Researcher: A histidine flanked by two acidic residues sits on a strand of our site, next to a loop carrying a pair of leucines. The target is a thioredoxin-like fold domain-containing protein from Acidobacteriota, possibly just one domain of it, and the binder is a nanobody.

Target sequence: MAYFSDPDARVLADRLQSLQSPVRLTFFTQSLDCESCPATKGILDGLAAASPLVTVDEHDLLLDKGLAETMGIERAPAVAVVGETDPGVRFYGAPEGYELVSLLDAILAVSANDSGLSATTRQRLVGLTEALHLQVFSTPT

Starting nanobody: EVQLVESGGGLVQAGESLRLSCAASGSIFGIRNMGWYRQPPGKQREGVAAISSAGVTIYAESVKGRFAISKANAKNTVYLQMNSLRPEDTAVYYCKVVTRRPTYWGQGTQVTVSS

Structure prediction before any mutation:
């Protein structure tokens, strides 16, 4: 199922064409009993289709429990926005409507912060990550 | 790229068994998770069973104790042993393979369980 209108898909592709560093969308699905997981995958695949610098790295919350615990992910669907390092940005639920804008902003911010990373830059990102463990709740709009 | 070949479906009577097979070929060393989904007539596709590269298994509650997922690493093949089949197990069964990048789906194999 396509989750982007043609105008919205063009806007997203234009915005994501400005990316300078790769961004990995680490997606935790749940193979059993997850109504919103297919929609989330469709949105993430649409973002990856809009830019060669955006990739989706799919895991299962139950089958990949060790990674989920390491990343602090306790429910599905979940998306971690990861650059060269993991800044701690997490989204929960299907990122539809205004939540998609927040996800796009996170992708752009992570990509921008990865260029020319230094020890000082990594220190700032760790501090920001601890303050910004946001839960984004998806609601249809 | 990964190619999937499913086999083992068919028509059986309630209480009988079937074994489904899904052989993966191509760029197989990146496989993380393999599993089986099914789509009953007029219903959405649902997860049945899955197995990780480390051998961790999960099962839908409706099939626990009757179905067993396993893999043969030397053949890059995942199996679904389906025992004590019931008419509600009638569905198209799909193999799913998760790699680092894309997720791959088989073409599906029909399982029909008559009462």
């Amino acid at each position: 199922m396509a989750y982007f209108s043609d105008p919205d898909a063009r806007v997203l592709a234009d915005r994501l064409q400005s990316l300078q560093s790769p961004v990995r969308l680490t997606f935790f699905t749940q193979s059993l009993d997850c109504e919103s997981c297919p929609a989330t995958k469709g949105i993430l695949d649409g973002l990856a289709a809009a830019s060669p610098l955006v990739t989706v790295d799919e895991h299962d919350l139950l089958l990949d429990k060790g990674l989920a615990e390491t990343m602090g992910i306790e429910r599905a669907p979940a998306v971690a926005v990861v650059g060269e390092t993991d800044p701690g940005v997490r989204f929960y639920g299907a990122p539809e409507g205004y939540e998609l804008v927040s996800l796009l902003d996170a992708i752009l911010a992570v990509s921008a912060n990865d260029s020319g990373l230094s020890a000082t830059t990594r220190q700032r990102l760790v501090g920001l990550t601890e303050a910004l463990h946001l839960q984004v709740f998806s609601t249809p709009t | 790229e990964v190619q999937l070949v499913e086999s083992g479906g068919g028509l059986v009577q309630a209480g009988e068994s079937l074994r489904l097979s899904c052989a993966a070929s191509g760029s197989i060393f990146g496989i993380r998770n393999m599993g089986w989904y099914r789509q009953p007539p007029g219903k959405q596709r649902e997860g049945v069973a899955a197995i990780s590269s480390a051998g961790v298994t999960i099962y839908a509650e409706s099939v626990k104790g009757r179905f067993a997922i396993s893999k043969a690493n030397a053949k890059n093949t995942v199996y679904l042993q389906m025992n004590s089949l019931r008419p509600e197990d009638t569905a198209v069964y799909y193999c799913k393979v998760v790699t680092r990048r894309p997720t791959y789906w088989g073409q599906g194999t029909q399982v029909t369980v008559s009462s």

Numbering is sequential along each chain, without an antibody scheme. How does the nanobody sit to begin with?

Modeller: Every structure and every effect on binding here is a computed judgement, not a measurement. In CDR1, binder R32 forms a salt bridge with target D57 and hydrogen bonds with that histidine, H59, and the E58 backbone. CDR2 lies against target L32 and L63, CDR3 meets E58, and framework Y37 hydrogen bonds to target S31.

Researcher: What happens with R32S and S52A in the binder?

Modeller: The predicted effect is strongly negative, and the mutant has no reliable pose. Serine is too short to replace R32's links to target D57, E58 and H59, while alanine removes a hydroxyl beside target L63. The arginine looks the larger loss, but the mutations are not separated.

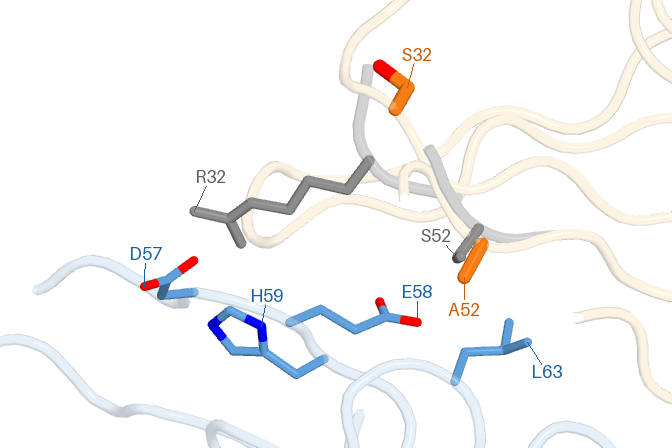
R32S and S52A overlaid on the earlier pose near target D57, E58, H59 and L63, with old side chains gray, new ones orange and target residues blue. These views use one predicted model apiece and draw its polar contacts as dashes; the text follows the consensus of the predictions, so the two can differ.

Researcher: And S52N with R100M?

Modeller: This pair is predicted to improve binding. In CDR2, N52 still rests against target L63 and adds a hydrogen bond to its backbone. In CDR3, R100 lies near another positive charge, target R24, whereas neutral M100 just grazes target K41. Binder T99 and R101 also gain contacts with target E58 and V56, respectively. Either mutation could be responsible, and both go into the new parent.

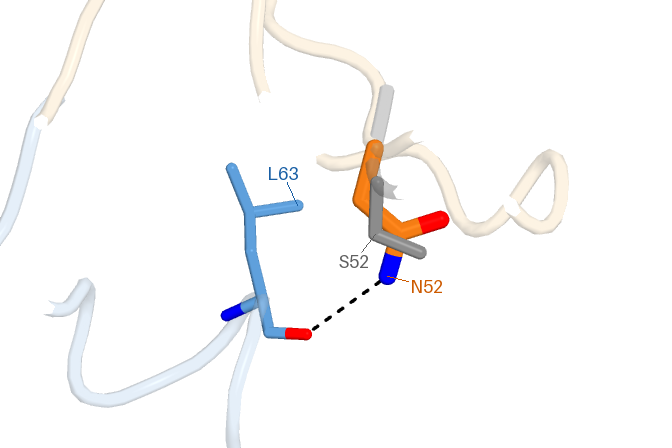
S52N beside target L63.

Researcher: What about R101V and T103S, both in CDR3?

Modeller: They are predicted to impair binding severely, leaving the placement uncertain. The parent's R101, though close to target K41, forms a salt bridge with D45 and lies against V56. Valine has neither the charge nor the reach for that. T103 only brushes target K41, so I suspect the arginine loss matters more.

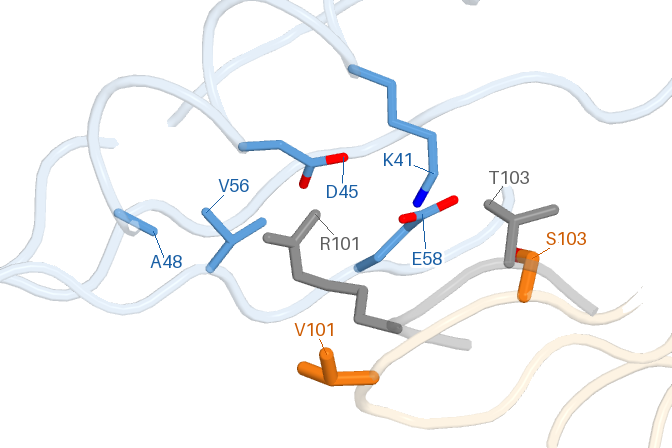
R101V and T103S overlaid on the earlier pose, with target K41, D45, V56 and E58.

Researcher: How does A50I fare in CDR2?

Modeller: Its predicted effect is positive. Alanine scarcely reaches target L63, but isoleucine nestles against L32, L62 and L63 together, probably burying more of this hydrophobic patch. In the framework, Y37 rearranges its hydrogen bond to target S31 and presses against it, and the E61 backbone bonds to target D33. Binder R32 and N52 lose their hydrogen bonds to the target backbone, yet the mutant still becomes the parent.

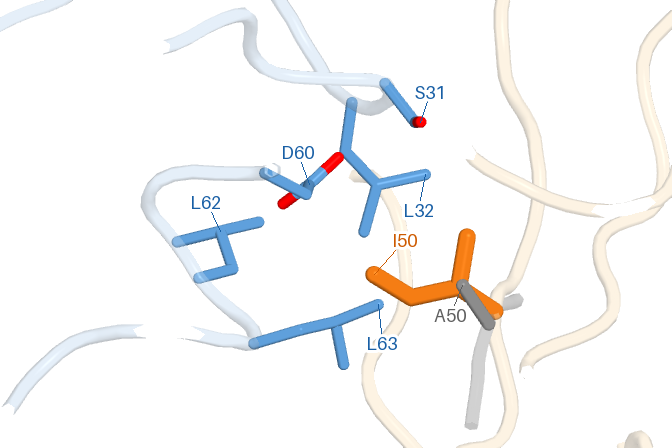
A50I among target S31, L32, D60, L62 and L63.

Researcher: Staying in CDR2, what does Y59H do?

Modeller: The predicted effect is essentially neutral. Both rings only skim target L32, so there seems little to gain or lose in the swap. The parent keeps its tyrosine.

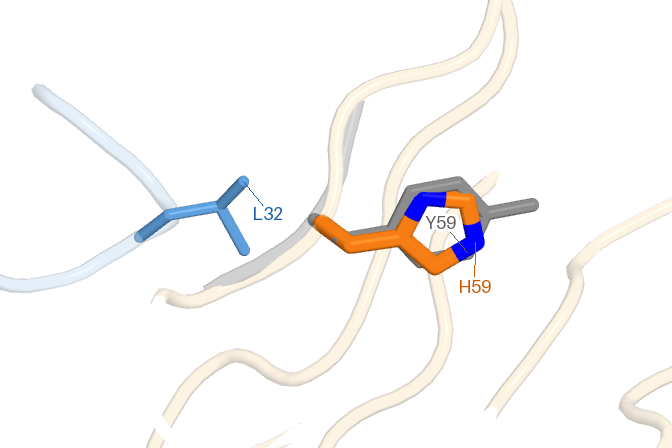
Y59H next to target L32.

Researcher: What about N33G in CDR1 with I58F in CDR2?

Modeller: Together they are predicted to improve binding greatly. Glycine gives up most of N33's contact with target L63. F58 lies against target L62, where isoleucine meets both L32 and L62, and binder R32 gains a salt bridge with target D64. Perhaps glycine gives CDR1 room to settle while the flat ring covers the leucine, but I cannot divide the credit. The parent now carries both.

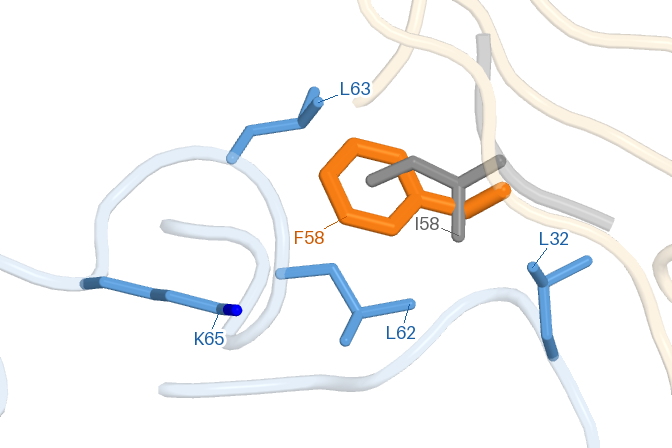
I58F with target L32, L62, L63 and K65.

Researcher: And F58R on that parent?

Modeller: The predicted effect is strongly negative. Arginine still lies against target L62, so the contacts alone do not explain it. A flexible, charged side chain may make a poorer cover for a leucine than a rigid, nonpolar ring.

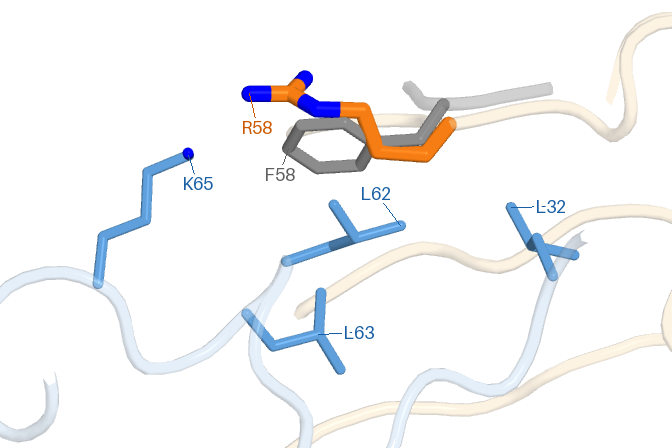
F58R near target L32, L62, L63 and K65.

Researcher: How about N52M with T99H?

Modeller: That mutant is predicted to impair binding sharply, and no dependable pose emerges. N52 by now only brushes target L63, while T99 in CDR3 fits against E58, H59 and D60 on the target strand. A histidine ring might crowd that spot, although the methionine could contribute too.

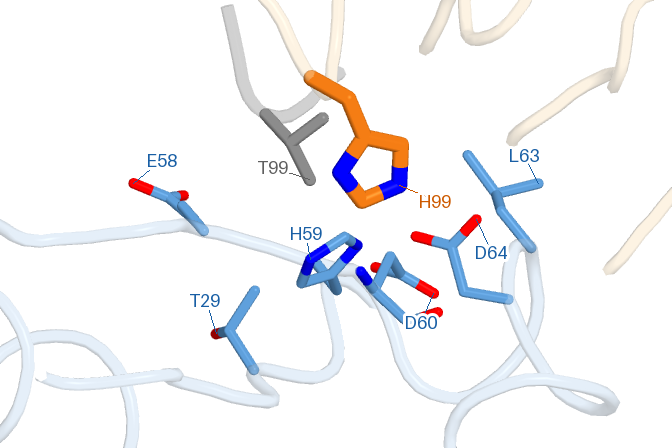
T99H overlaid on the earlier pose, near target T29, E58, H59 and D60.

Researcher: What comes of R32V and G33Q in CDR1?

Modeller: A large negative effect is predicted, again without a trustworthy pose. Valine cannot make R32's salt bridge to target D64, and glutamine adds bulk where glycine just grazes target L63. Lost charge pairing and crowding are both plausible causes.

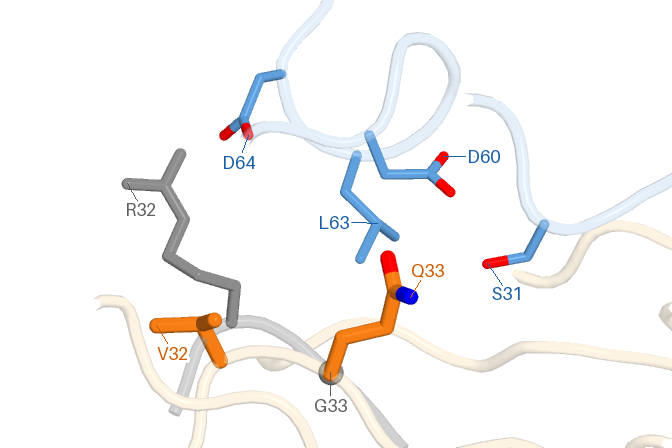
R32V and G33Q overlaid on the earlier pose, with target S31, D60, L63 and D64.

Researcher: And F58P together with T99K?

Modeller: They are predicted to impair binding heavily, and the pose is unresolved. Proline removes the aromatic ring from target L62 and constrains the CDR2 backbone. Lysine might seem suited to target E58 and D60, but it is much longer than the threonine that fits there. Either could upset the interface.

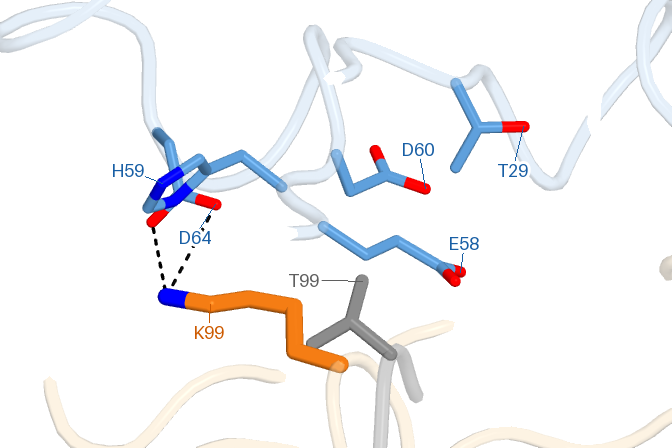
T99K with target T29, E58, H59, D60 and D64.

Researcher: What about F58G and Y59E?

Modeller: The predicted effect is negative. With no side chain, G58 only skims target L32 and L62, and E59 stays as marginal to target L32 and D33 as the tyrosine. The lost cover over L62 is the likelier cause.

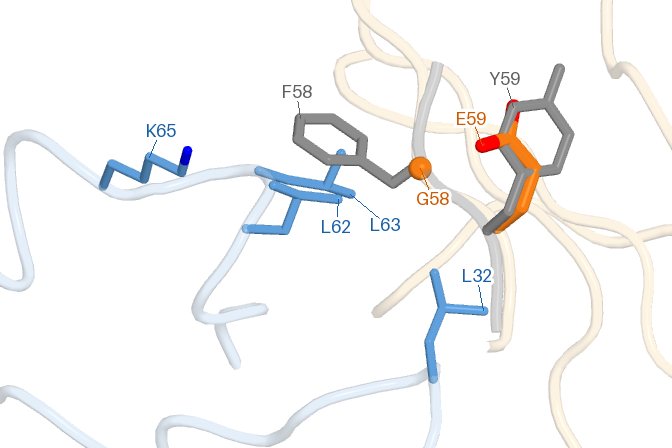
F58G and Y59E near target L32, L62, L63 and K65.

Researcher: Suppose F58G is paired with Y59F instead?

Modeller: Here the predicted effect is strongly negative. G58 loses target L62 altogether, and F59 merely grazes L32 and D33, so the neighbouring ring does not stand in for the missing one. Binder N52 moves against target L63 without rescuing the mutant. The light contacts at position 59 do not explain why this pairing fares worse than the previous one.

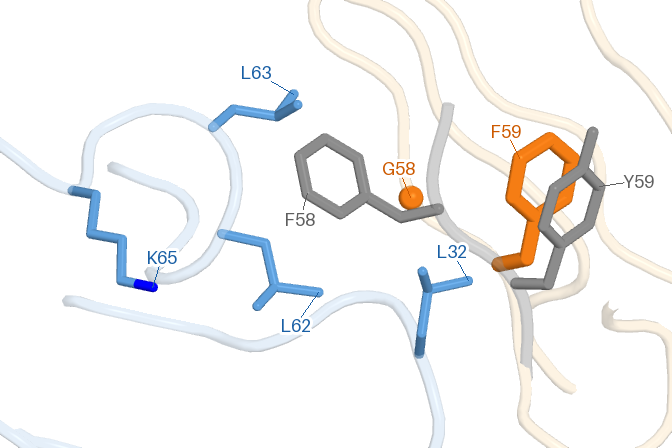
F58G and Y59F near target L32, L62, L63 and K65.

Researcher: How do F58D and T103Y fare?

Modeller: They are predicted to impair binding markedly. Aspartate touches target L32 and L62, but placing a carboxylate against leucines probably costs it favorable hydration. Y103 makes no lasting contact in place of threonine's light touch on target K41, and binder R101 no longer lies against target E58. The harm could come from either loop.

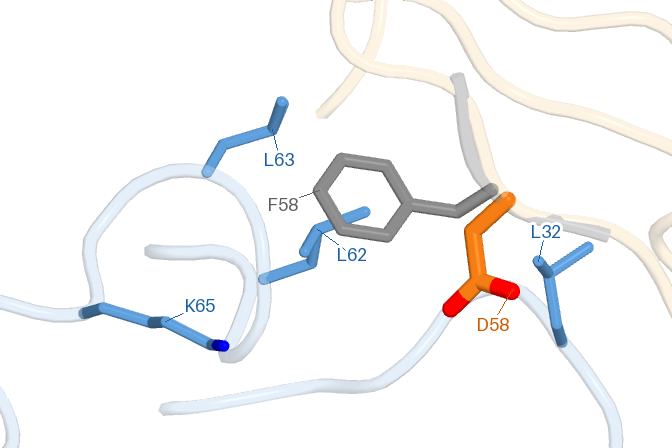
F58D with target L32, L62, L63 and K65.

Researcher: What does T99Y do alone?

Modeller: Its predicted effect is strongly negative. Tyrosine keeps target E58 and H59, trades D60 for L63, and adds a hydrogen bond to D64. New contacts need not mean a better fit. Since the histidine and lysine mutants also fare badly, I infer that this position suits a compact side chain.

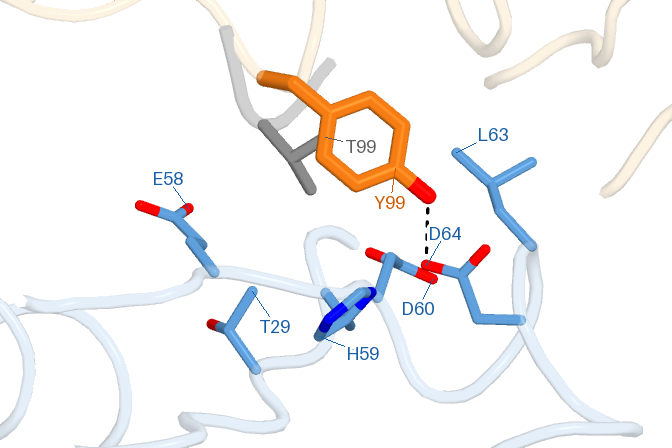
T99Y with target E58, H59, D60, L63 and D64.

Researcher: And Y59E with R101L?

Modeller: The pair is predicted to impair binding substantially. The parent's R101 forms salt bridges with target D45 and E58 and lies against V56. Leucine only brushes K41, V56 and E58, and cannot pair with either acid. E59 stays peripheral, grazing target L32, so the arginine is the stronger suspect.

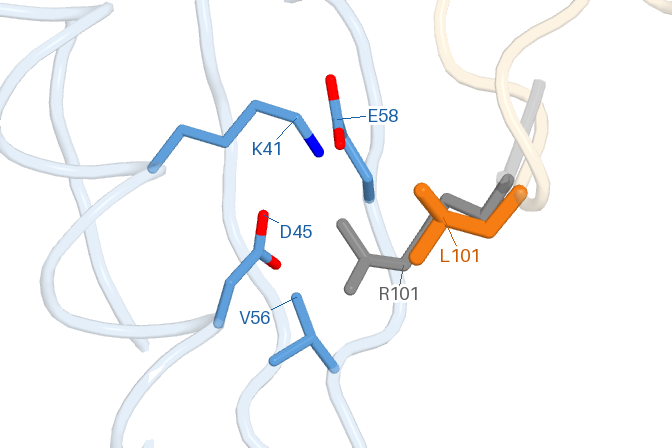
R101L near target K41, D45, V56 and E58.

Researcher: What about returning to the starting residues with N52S and F58I?

Modeller: The predicted effect is negative. Serine skims target L63 much as asparagine does, and isoleucine meets both L32 and L62, but binder R32 loses its salt bridge to target D64. Since G33 is still present, glycine alone apparently does not secure that bridge or the parent's full advantage.

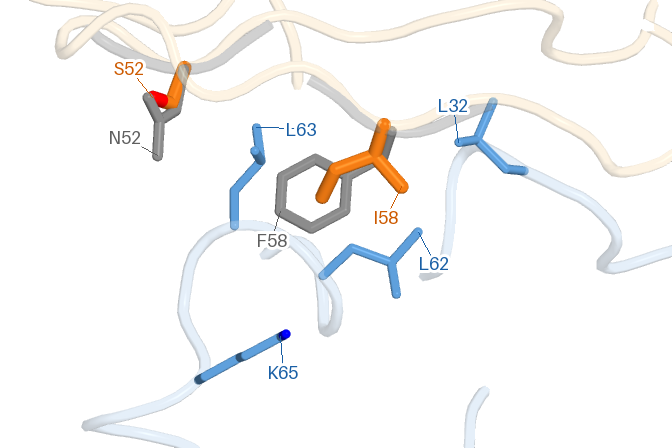
N52S and F58I with target L32, L62, L63 and K65.

Researcher: How about R32F and Y59N?

Modeller: This mutant is predicted to impair binding. F32 finds no steady partner to replace the salt bridge with target D64, while N59 grazes target L32 and D33 just as tyrosine does. That points to the missing charge, though no mutant changes R32 alone.

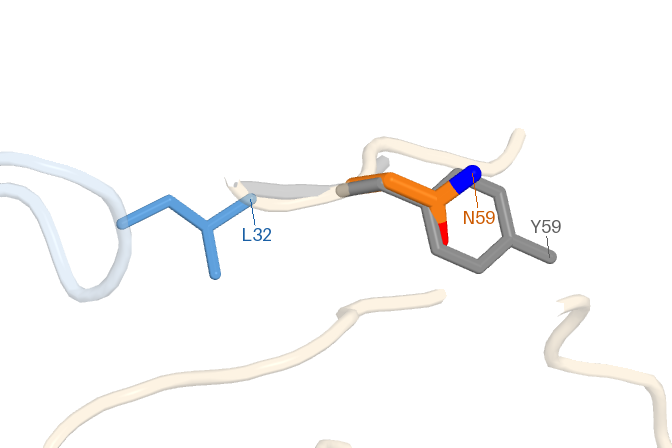
Y59N beside target L32.

Researcher: And R101G by itself?

Modeller: The predicted effect is strongly negative. Glycine has no stable contact with the target, so the salt bridges to D45 and E58 and the contact with V56 disappear. Binder T99 also comes away from target E58 and H59. This single mutation suggests that the arginine holds the neighbouring part of CDR3 in place as well as pairing charges.

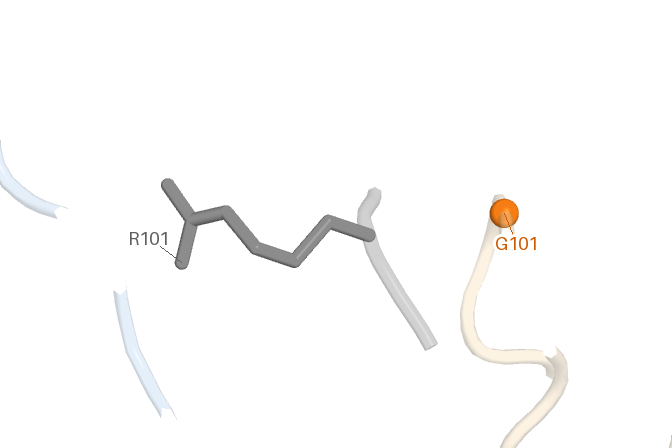
R101G, with the old binder overlaid on the new pose and no target residue close enough to be drawn.

Researcher: Which design comes out best overall?

Modeller: The parent carrying N33G, A50I, S52N, I58F and R100M. It is predicted to improve binding greatly over the starting nanobody, and its modelled interface is a confident one.

Final nanobody: EVQLVESGGGLVQAGESLRLSCAASGSIFGIRGMGWYRQPPGKQREGVAIINSAGVTFYAESVKGRFAISKANAKNTVYLQMNSLRPEDTAVYYCKVVTMRPTYWGQGTQVTVSS

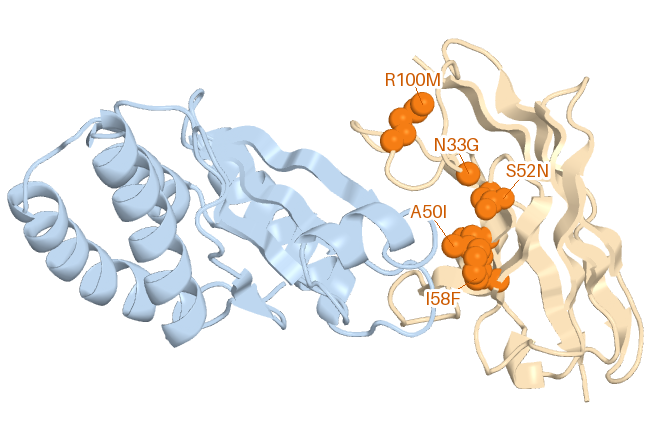
The whole final complex, with the target pale blue, the binder pale orange and side chains that differ from the start as orange spheres.

Researcher: So what does this target want from a binder?

Modeller: The predictions favor hydrophobic cover for its leucines and arginines for its acids. Binder I50 spans target L32, L62 and L63, with aromatic F58 against L62. Binder R101 pairs with target D45 and E58 while resting on V56, and R32 pairs with target D64. Compact T99 fits along target E58, H59 and D60, and V98 meets D60 and L63. The framework contributes hydrogen bonds, from Y37 and the G47 backbone to target S31, and from the E61 backbone to target D33.

In the binder, the predictions argue against charge or glycine at position 58, bulk at 99, and giving up R101 or, less certainly, R32. Position 59 accepts histidine with little predicted change. G33, N52 and M100 belong to favored pairs of mutations, but their individual worth remains unresolved.